# Design review: a minibinder against an actinomycete thioesterase

The starting design is a 63-residue minibinder that lays its first strand along a strand of the target, a thioesterase from Actinomycetes, and rests its helix on the neighbouring surface. All structures and binding effects here are computed; none of these binders has been made or assayed.

Target sequence: MSGSSDAGAAGASGTSGASGGARAVSAELSFTVTGDDTALALGSGNLPVLATPRLLAWCERATCLSVEPLLREGRSSVGTRVELQHVAASPVGAEVIVTSDPSYADGRLQRFRVSGRHTDGKVVATGEVTRVVVDVDRFLDRLA

Starting design: QNDSTTTRLILEFKDGKILSARIEREKGDKVNTLEIEEPSEGNLDLFKFAIEAVRKAEKYFKQ

Co-folded model of the target and the binder:
């Protein structure tokens, strides 16, 4: 199956720091709004347009791709803060291009600027997602 | 939301728990804000929580 090869194909490679240090990369995903993605369908509003919570989830997924180069043996990442400003409506059938660009890194703390745009360049959302790289076993032990 | 309304959603988490949410709605010159501190205990699903937070804000802002 030849998937959509254009979304997320162009990663900006960052400069590595100390030995063995990988860096987060820019990521891009494309989504088409379906009836199930709307505020009406999710009950978060009355209009058949892309729901803010769904758009936030799409942005967070883009940051998961951005942080992937840091996720080796026994590591994952968790979000610690999400801020999203949703400024334009997207009707069913609209394509929303979501990007994640690394903006700050301090050890395991990774921060990303996120945006959503229609294909004509109209800004749909801007925001910021903070993730922390964690050791999976250690993180799960804390949830117990 | 429609083009004349801006929604800002700010969520904070620690150890898989949601610590707080802030929902702001700007329409024209009016900004409404709802802050939820210590939301549902044990809610680890970000998407499900975000839906519930926006639903609550919709009811609160409906004046």
């Amino acid at each position: 199956m030849s998937g959509s090869s254009d979304a997320g194909a162009a990663g900006a490679s960052g400069t590595s720091g100390a030995s063995g240090g990988a860096r987060a990369v820019s990521a891009e995903l494309s989504f088409t709004v379906t009836g199930d993605d709307t505020a009406l369908a999710l009950g978060s509003g009355n209009l058949p347009v892309l729901a803010t919570p769904r758009l936030l989830a799409w942005c967070e997924r883009a940051t998961c791709l951005s942080v992937e180069p840091l996720l080796r043996e026994g590591r994952s990442s968790v979000g610690t803060r999400v801020e999203l400003q949703h400024v334009a409506a997207s009707p069913v059938g609209a394509e929303v291009i979501v990007t994640s660009d690394p903006s700050y890194a301090d050890g395991r703390l990774q921060r990303f600027r996120v945006s959503g745009r229609h294909t004509d360049g109209k800004v749909v959302a801007t925001g910021e997602v903070t993730r922390v790289v964690v050791d999976v076993d250690r993180f799960l032990d804390r949830l117990a | 939301q429609n083009d004349s309304t801006t929604t800002r959603l700010i969520l904070e988490f620690k150890d898989g728990k949601i610590l707080s949410a802030r929902i702001e709605r700007e329409k024209g010159d009016k900004v409404n804000t709802l802050e939820i501190e210590e939301p549902s205990e044990g809610n680890l699903d970000l998407f499900k929580f975000a839906i519930e937070a926006v639903r609550k804000a919709e009811k609160y802002f409906k004046q």

Residues belong to the binder unless assigned to the target. Thr7, Leu9, Leu11 and Phe13 form backbone hydrogen bonds with target His86, Leu84, Val82 and Thr80, respectively, while Arg8 and Glu12 form salt bridges with target Glu83 and Arg81. The helix covers target Pro53 with Phe47, Ala50, Ile51 and Val54.

## Tyrosine for Val54

The first variant puts tyrosine in place of Val54, a helix residue touching target Ser44 and Pro53. The predicted hold on the target is looser. The variant cannot be placed reliably, so a poor fit for the large, hydroxyl-bearing ring is only a possible cause.

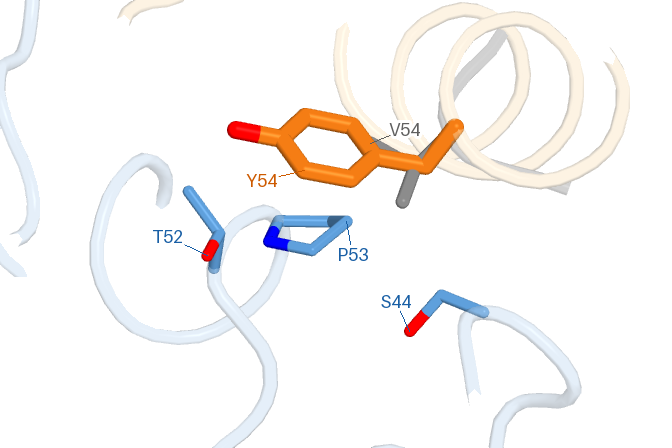
Tyrosine (orange) in place of Val54 (gray), with target Ser44, Thr52 and Pro53 in blue. Each close-up shows one of several predicted models, with close polar atoms joined by dashes; the discussion ignores those that don't recur across predictions.

## Isoleucine for Gln1, glutamate for Arg55

Isoleucine in place of Gln1, which has no lasting contact, accompanies glutamate in place of Arg55, which hydrogen-bonds from the helix to the backbone of target Leu42 and Gly43. Together they produce a loss in predicted binding. The pose is uncertain, but glutamate cannot donate arginine's hydrogen bonds, which may contribute.

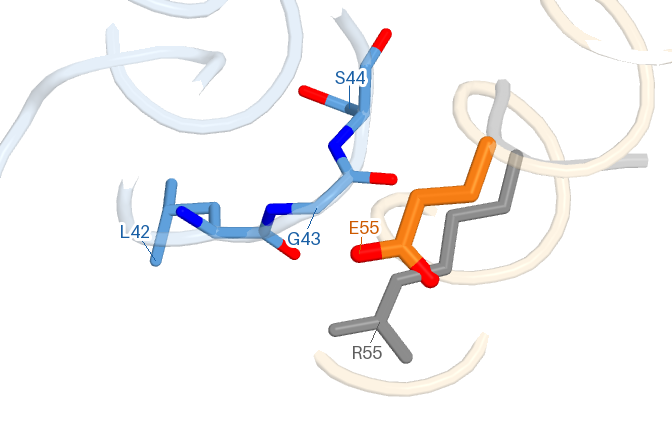
Glutamate in place of Arg55, overlaid on the earlier pose beside target Leu42, Gly43 and Ser44.

## Glutamate for Asp3, leucine for Phe13

This variant has glutamate in place of Asp3, a loop residue grazing target Val87 and Lys122, and leucine in place of Phe13, which lies against target Thr80. Afterwards, computed affinity is about the same. Glu3 finds no stable partner, while Leu13 keeps both the packing and the backbone bond, suggesting that a ring is dispensable there. The starting design remains the running best.

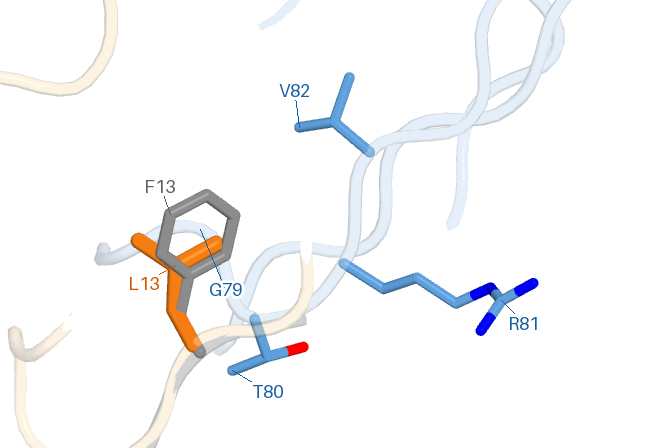
Leucine in place of Phe13, with target Gly79, Thr80, Arg81 and Val82.

## Aspartate for Asn2

Asn2, in the N-terminal loop, makes no consistent target contact. With aspartate in its place, predicted binding rises sharply, and this becomes the running best. Asp2 only brushes target Leu47, Val87, Ala88 and Ala89, but Gln1 now rests on target His86 and hydrogen-bonds to its backbone. The aspartate may act indirectly, favouring a loop shape that brings the terminus onto the target.

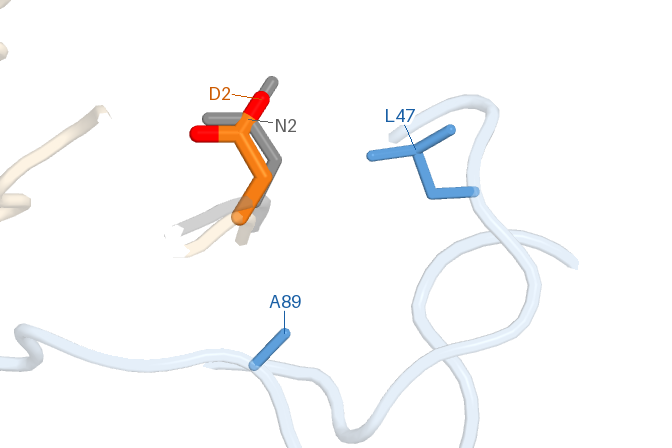
Aspartate in place of Asn2, with target Leu47 and Ala89.

## Threonine for Ile51, phenylalanine for Val54

The helix takes threonine in place of Ile51 and phenylalanine in place of Val54. Both old residues touch target Pro53, and Val54 also meets target Ser44. The modelled hold is tighter, and both substitutions are carried forward.

Those contacts persist, Phe54 adds target Thr52, and Glu58 reaches target Gly45, although Leu9 and Arg55 lose some contacts. The ring's wider coverage is a plausible cause, though it is not isolated. Tyrosine's earlier loss could reflect its hydroxyl or the different neighbour at position 51.

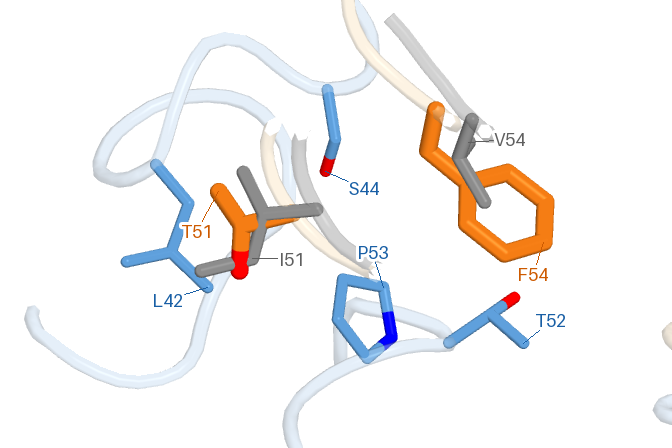
Phenylalanine in place of Val54 and threonine in place of Ile51, with target Leu42, Ser44, Thr52 and Pro53.

## Aspartate for Ser4

Ser4 is a loop residue with no settled target partner. Introduced into the running best, aspartate in its place produces no net change in predicted binding. Asp4 also stays clear of the target, which probably explains the indifference, and it is set aside.

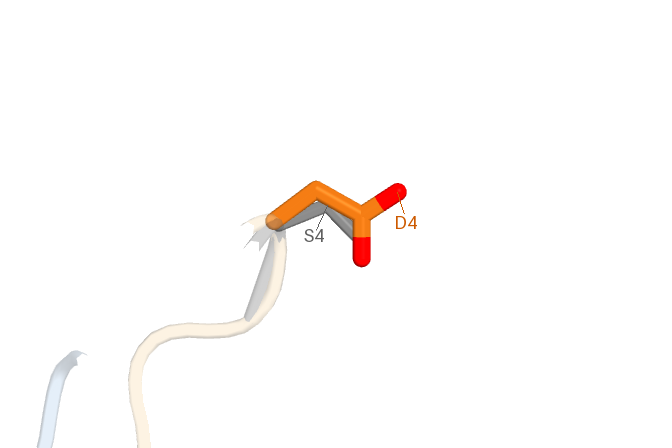
Aspartate in place of Ser4, with no target residue near enough to draw.

## Aspartate for Ser4, asparagine for Lys62

Aspartate in place of Ser4 returns alongside asparagine in place of Lys62, near the helix's end. Neither old residue engages the target. After the pair, computed affinity is higher, and both join the running best. The new residues make no lasting contact either, though Glu58 gains target Ser44. Since Asp4 alone is neutral, Asn62 seems to matter, by itself or in combination, but the contacts do not show how.

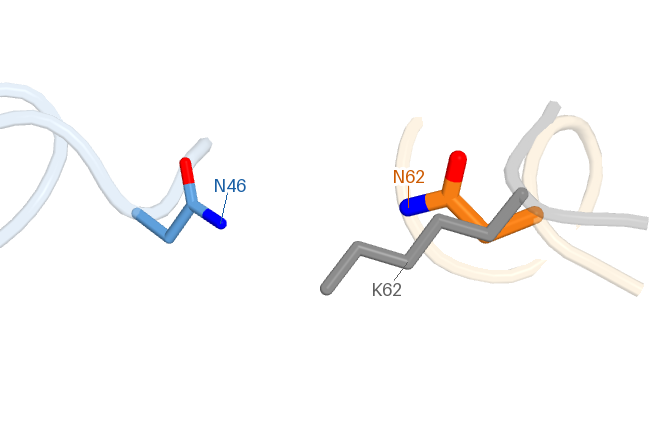
Asparagine in place of Lys62, with target Asn46.

## Tyrosine for Asp2, methionine for Leu9, asparagine for Glu58

This variant combines tyrosine in place of the lightly contacting Asp2, methionine in place of Leu9, backbone partner of target Leu84, and asparagine in place of Glu58, which touches target Ser44 and Gly45. With these present, predicted binding falls steeply.

Met9 adds target Leu56 and Asn58 keeps the old contacts. Tyr2 leans on target Ala89, but Gln1 leaves target His86 and Asp3 loses a hydrogen bond to target Ala89. The disturbed terminus is the likeliest cause.

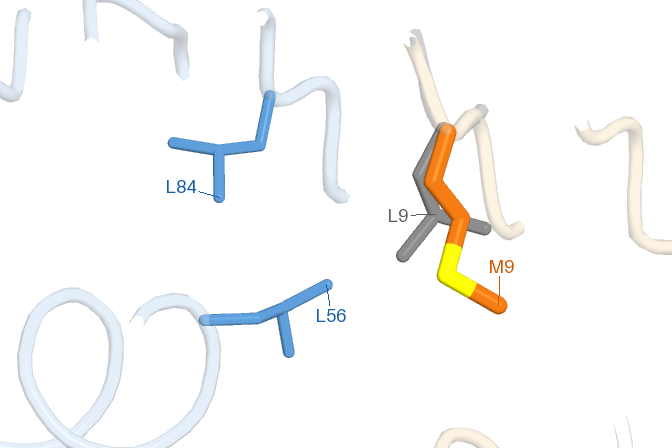
Methionine in place of Leu9, with target Leu56 and Leu84.

## Leucine for Asp2, valine for Ile10

The changes are leucine in place of Asp2, which skims the target's loops, and valine in place of Ile10, a strand residue against target Glu83. The predicted hold is far looser. Val10 keeps its contact and Leu2 meets target Val49 and Ala89, yet the same Gln1 and Asp3 bonds disappear. Extra hydrophobic contact at position 2 appears a poor exchange for them.

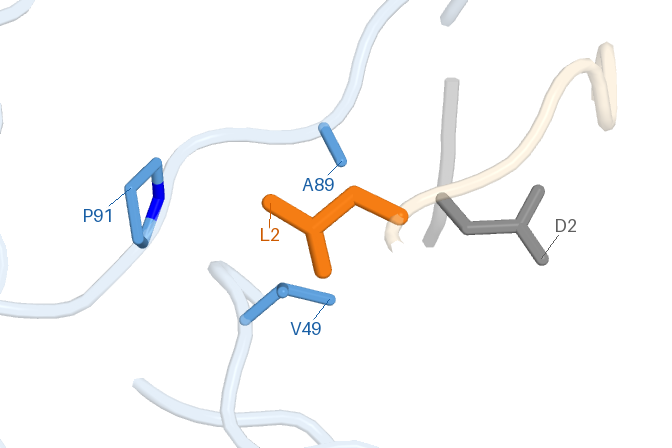
Leucine in place of Asp2, with the old binder overlaid on the new pose beside target Val49, Ala89 and Pro91.

## Methionine for Asp3

In the running best, Asp3 hydrogen-bonds to the backbone of target Ala89 and forms a salt bridge with target Lys122. Methionine in its place produces a loss in modelled binding. Met3 holds no target contact, and Gln1 releases target His86, suggesting that the carboxylate anchors the whole terminus.

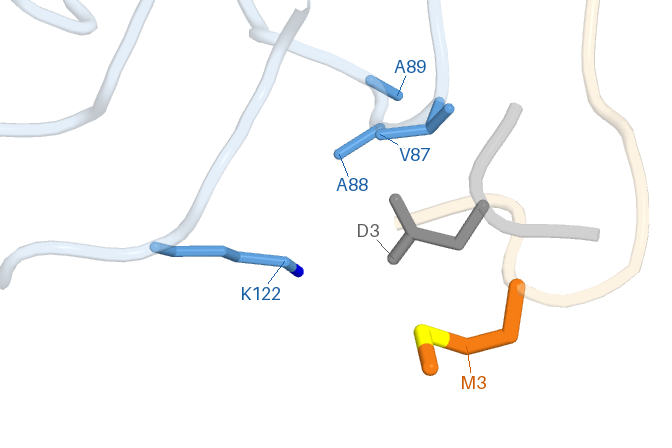
Methionine in place of Asp3, with target Val87, Ala88, Ala89 and Lys122.

## Glutamate for Phe47, lysine for Arg55

Glutamate in place of Phe47, which covers target Leu42, Pro53, Arg54 and Ala57, comes with lysine in place of Arg55, which bonds to the backbone of target Leu42. After both, predicted affinity is essentially the same, and neither is kept. Both positions lose target Leu42, but Glu47 forms a salt bridge with target Arg54, which may compensate.

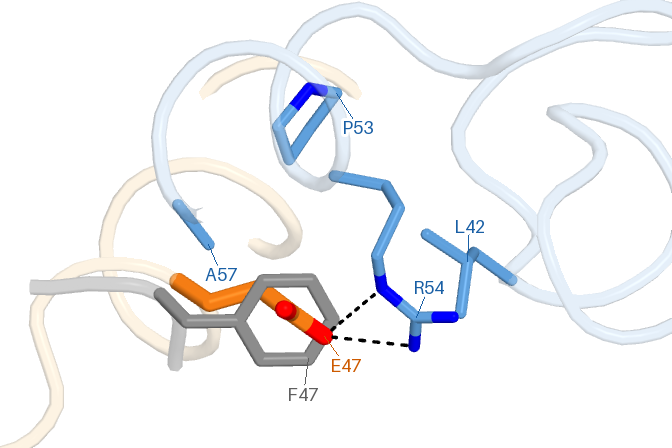
Glutamate in place of Phe47, with target Leu42, Pro53, Arg54 and Ala57.

## Methionine for Arg8, aspartate for Glu12

The strand takes methionine in place of Arg8, currently hydrogen-bonded to target Gln85, and aspartate in place of Glu12, the partner of target Arg81. With both present, computed binding stays level, and the running best is unchanged. Met8 still lies against target Gln85 and Asp12 keeps the salt bridge, so arginine's hydrogen bond seems expendable.

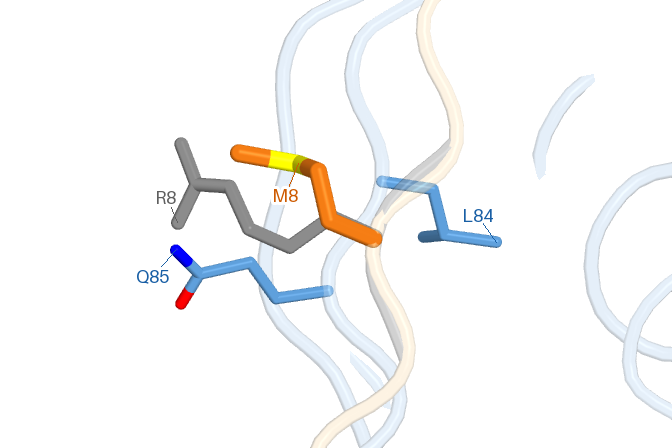
Methionine in place of Arg8, with target Leu84 and Gln85.

## Methionine for Gln1, tyrosine for Phe13

Here methionine in place of Gln1, which bonds to target His86, joins tyrosine in place of Phe13, which spans target Gly79 to Val82. The modelled hold is looser. Tyr13 retains the old contacts. Met1 spreads over target His86, Val87 and Ala88 without the hydrogen bond, and Asp3 loses its bond to target Ala89. This points to the terminus, though tyrosine may share responsibility.

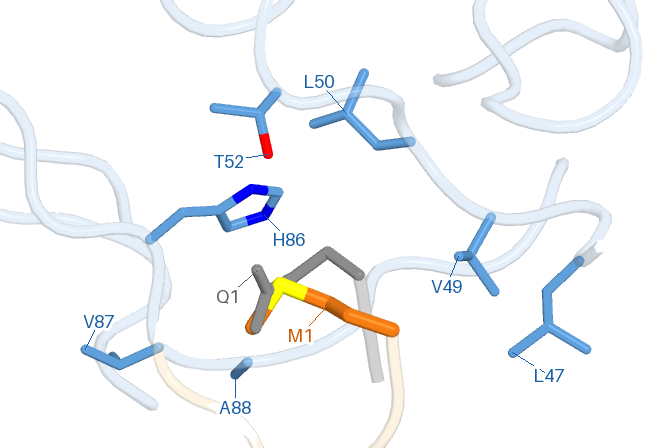
Methionine in place of Gln1, with target residues including Leu47, His86, Val87 and Ala88.

## Tyrosine for Thr6, valine for Leu9

Tyrosine in place of Thr6, which touches target Gln85 and Val87, is paired with valine in place of Leu9, opposite target Leu84. They produce no net change in predicted binding and are not retained. Tyr6 keeps the same partners, while Val9 preserves the backbone bond and contacts target Leu56 and Leu84. Both residues suit strands, which may explain the tolerance.

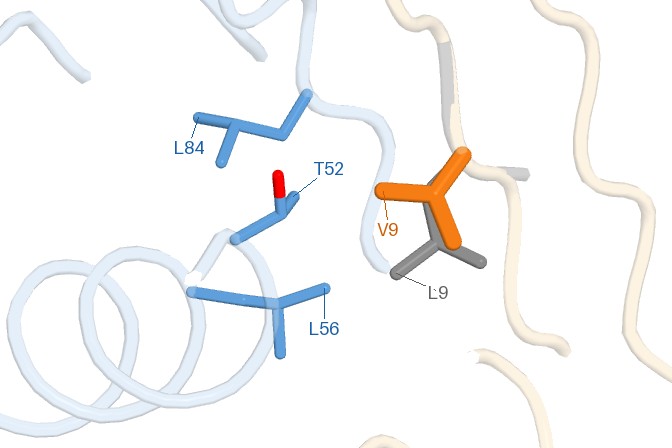
Valine in place of Leu9, with target Thr52, Leu56 and Leu84.

## Asparagine for Gln1, arginine for Leu46, leucine for Phe47

This variant has asparagine in place of Gln1, arginine in place of Leu46 and leucine in place of Phe47. Gln1 holds target His86, Leu46 touches target Leu56 and Glu60, and Phe47 covers the patch around target Pro53. Afterwards, computed affinity is much lower.

Asn1 loses the target, perhaps because it is too short. Arg46 forms a salt bridge with target Glu60 but leaves target Leu56, and Leu47 covers less surface. The loss cannot be assigned to any one substitution.

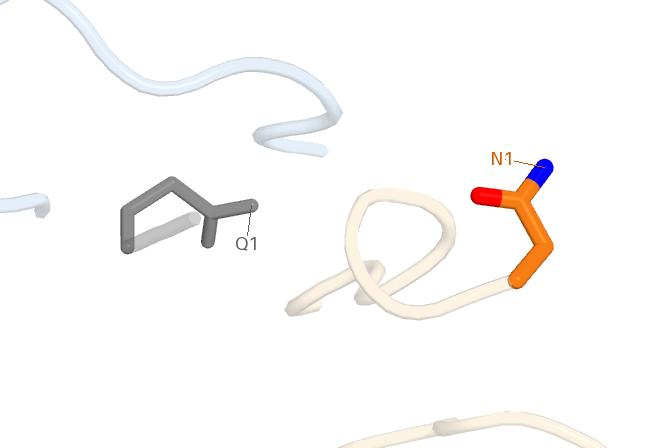
Asparagine in place of Gln1, with the old binder overlaid on the new pose and no target residue near enough to draw.

## Threonine for Ile18, alanine for Phe49, isoleucine for Thr51

Threonine in place of Ile18, on the second strand, and alanine in place of Phe49, on the helix, alter positions outside the interface. Isoleucine in place of Thr51 restores the original residue against target Pro53. With all three, predicted binding rises, giving a new running best.

Ile51 keeps that contact, and Thr18 and Ala49 remain off the target. Leu44 reaches target Phe139, Leu46 trades target Leu56 for Gly79, and Arg8 switches from target Gln85 to Glu83. Repacking within the binder may reseat the helix, but no single substitution can be credited.

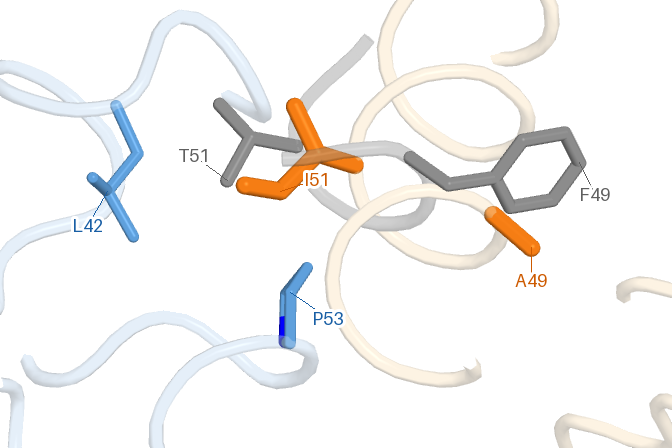
Isoleucine in place of Thr51 and alanine in place of Phe49, with target Leu42 and Pro53.

## Histidine for Leu9

The change is histidine in place of Leu9, whose backbone pairs with target Leu84. The predicted hold is far looser, and no dependable binding arrangement emerges. Leucine, methionine and valine can each touch target Leu56 from here, so a polar ring probably suits this hydrophobic site poorly.

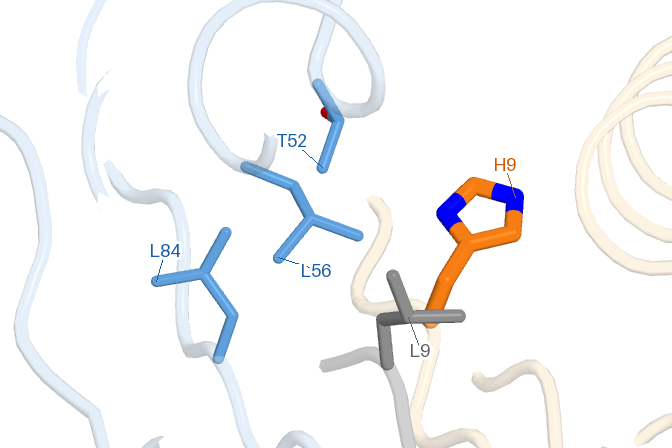
Histidine in place of Leu9, overlaid on the earlier pose beside target Thr52, Leu56 and Leu84.

## Glycine for Arg8, aspartate for Glu58

Glycine in place of Arg8, now paired with target Glu83, accompanies aspartate in place of Glu58, which rests on target Ser44 and Gly45. They produce a large loss in modelled binding, leaving the binder's position unresolved. Because methionine is tolerated at position 8, glycine's flexibility is a likelier cause than the lost charge, though the shorter Asp58 may contribute.

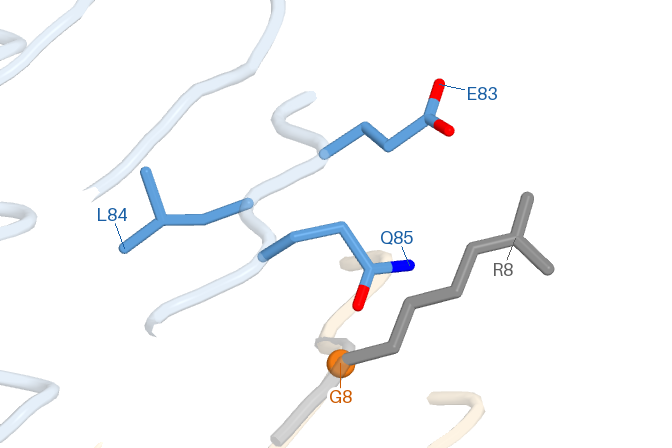
Glycine in place of Arg8, with target Glu83, Leu84 and Gln85.

## Alanine for Phe47, valine for Ile51

The helix takes alanine in place of Phe47, which touches target Pro53, Arg54 and Ala57, and valine in place of Ile51, also on target Pro53. After both, predicted affinity is about the same, and neither is adopted. Val51 keeps its contact, while Ala47 retains target Ala57 and bonds through its backbone to target Glu60, possibly offsetting the missing ring.

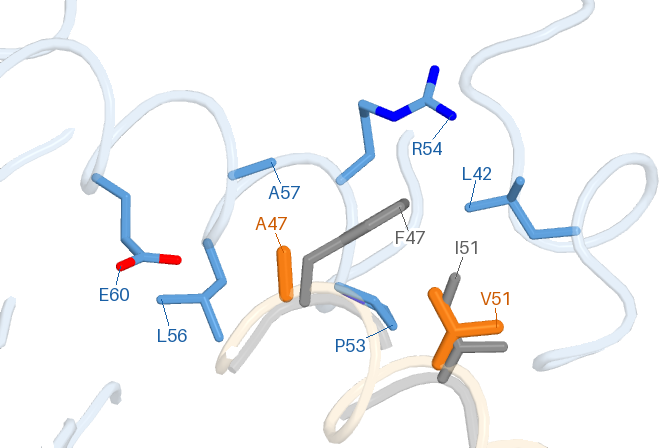
Alanine in place of Phe47 and valine in place of Ile51, with target residues including Pro53, Arg54, Ala57 and Glu60.

## The resulting design

The best design overall carries Asp2, Asp4, Thr18, Ala49, Phe54 and Asn62 in place of the starting residues. Its predicted binding is far better than the starting design's, and its interface is modelled with confidence.

Final sequence: QDDDTTTRLILEFKDGKTLSARIEREKGDKVNTLEIEEPSEGNLDLFKAAIEAFRKAEKYFNQ

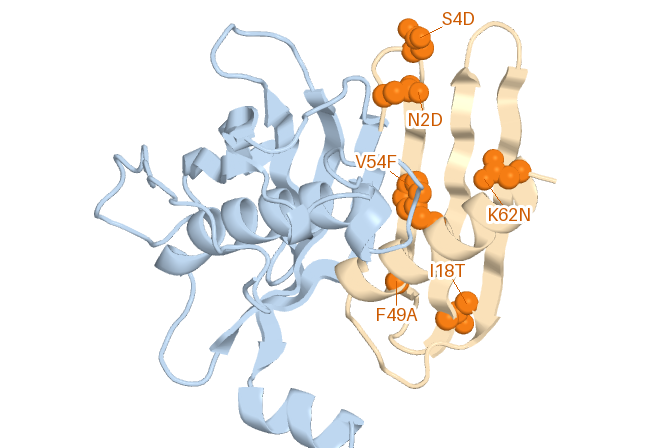
The whole final complex, with the target pale blue, the binder pale orange and side chains that differ from the start as orange spheres.

## What this target wants from a binder

The predictions favour a strand paired through positions 7, 9, 11 and 13 with target Thr80 to His86. Position 9 suits an aliphatic side chain such as leucine or valine, and histidine is strongly disfavoured. Position 8 accepts arginine or methionine, with glycine best avoided, and either acidic residue at 12 can meet target Arg81.

At the N-terminus, they favour Gln1, Asp2 and Asp3, a polar set that supports bonds to target His86, Ala89 and Lys122. Once these contacts are established, every variant that replaces one of the three has weaker predicted binding, even when it adds hydrophobic contact, although most also carry other substitutions.

On the helix, they favour coverage of target Pro53 and its surroundings by Ala50, a branched residue at 51 and phenylalanine at 54. Position 47 is permissive. Leu46, a basic residue at 55 and Glu58 are the safer choices, on evidence from combined substitutions, while tyrosine at 54 is disfavoured on its own. Positions away from the interface also deserve attention, since changes at 18, 49 and 62 accompany predicted gains.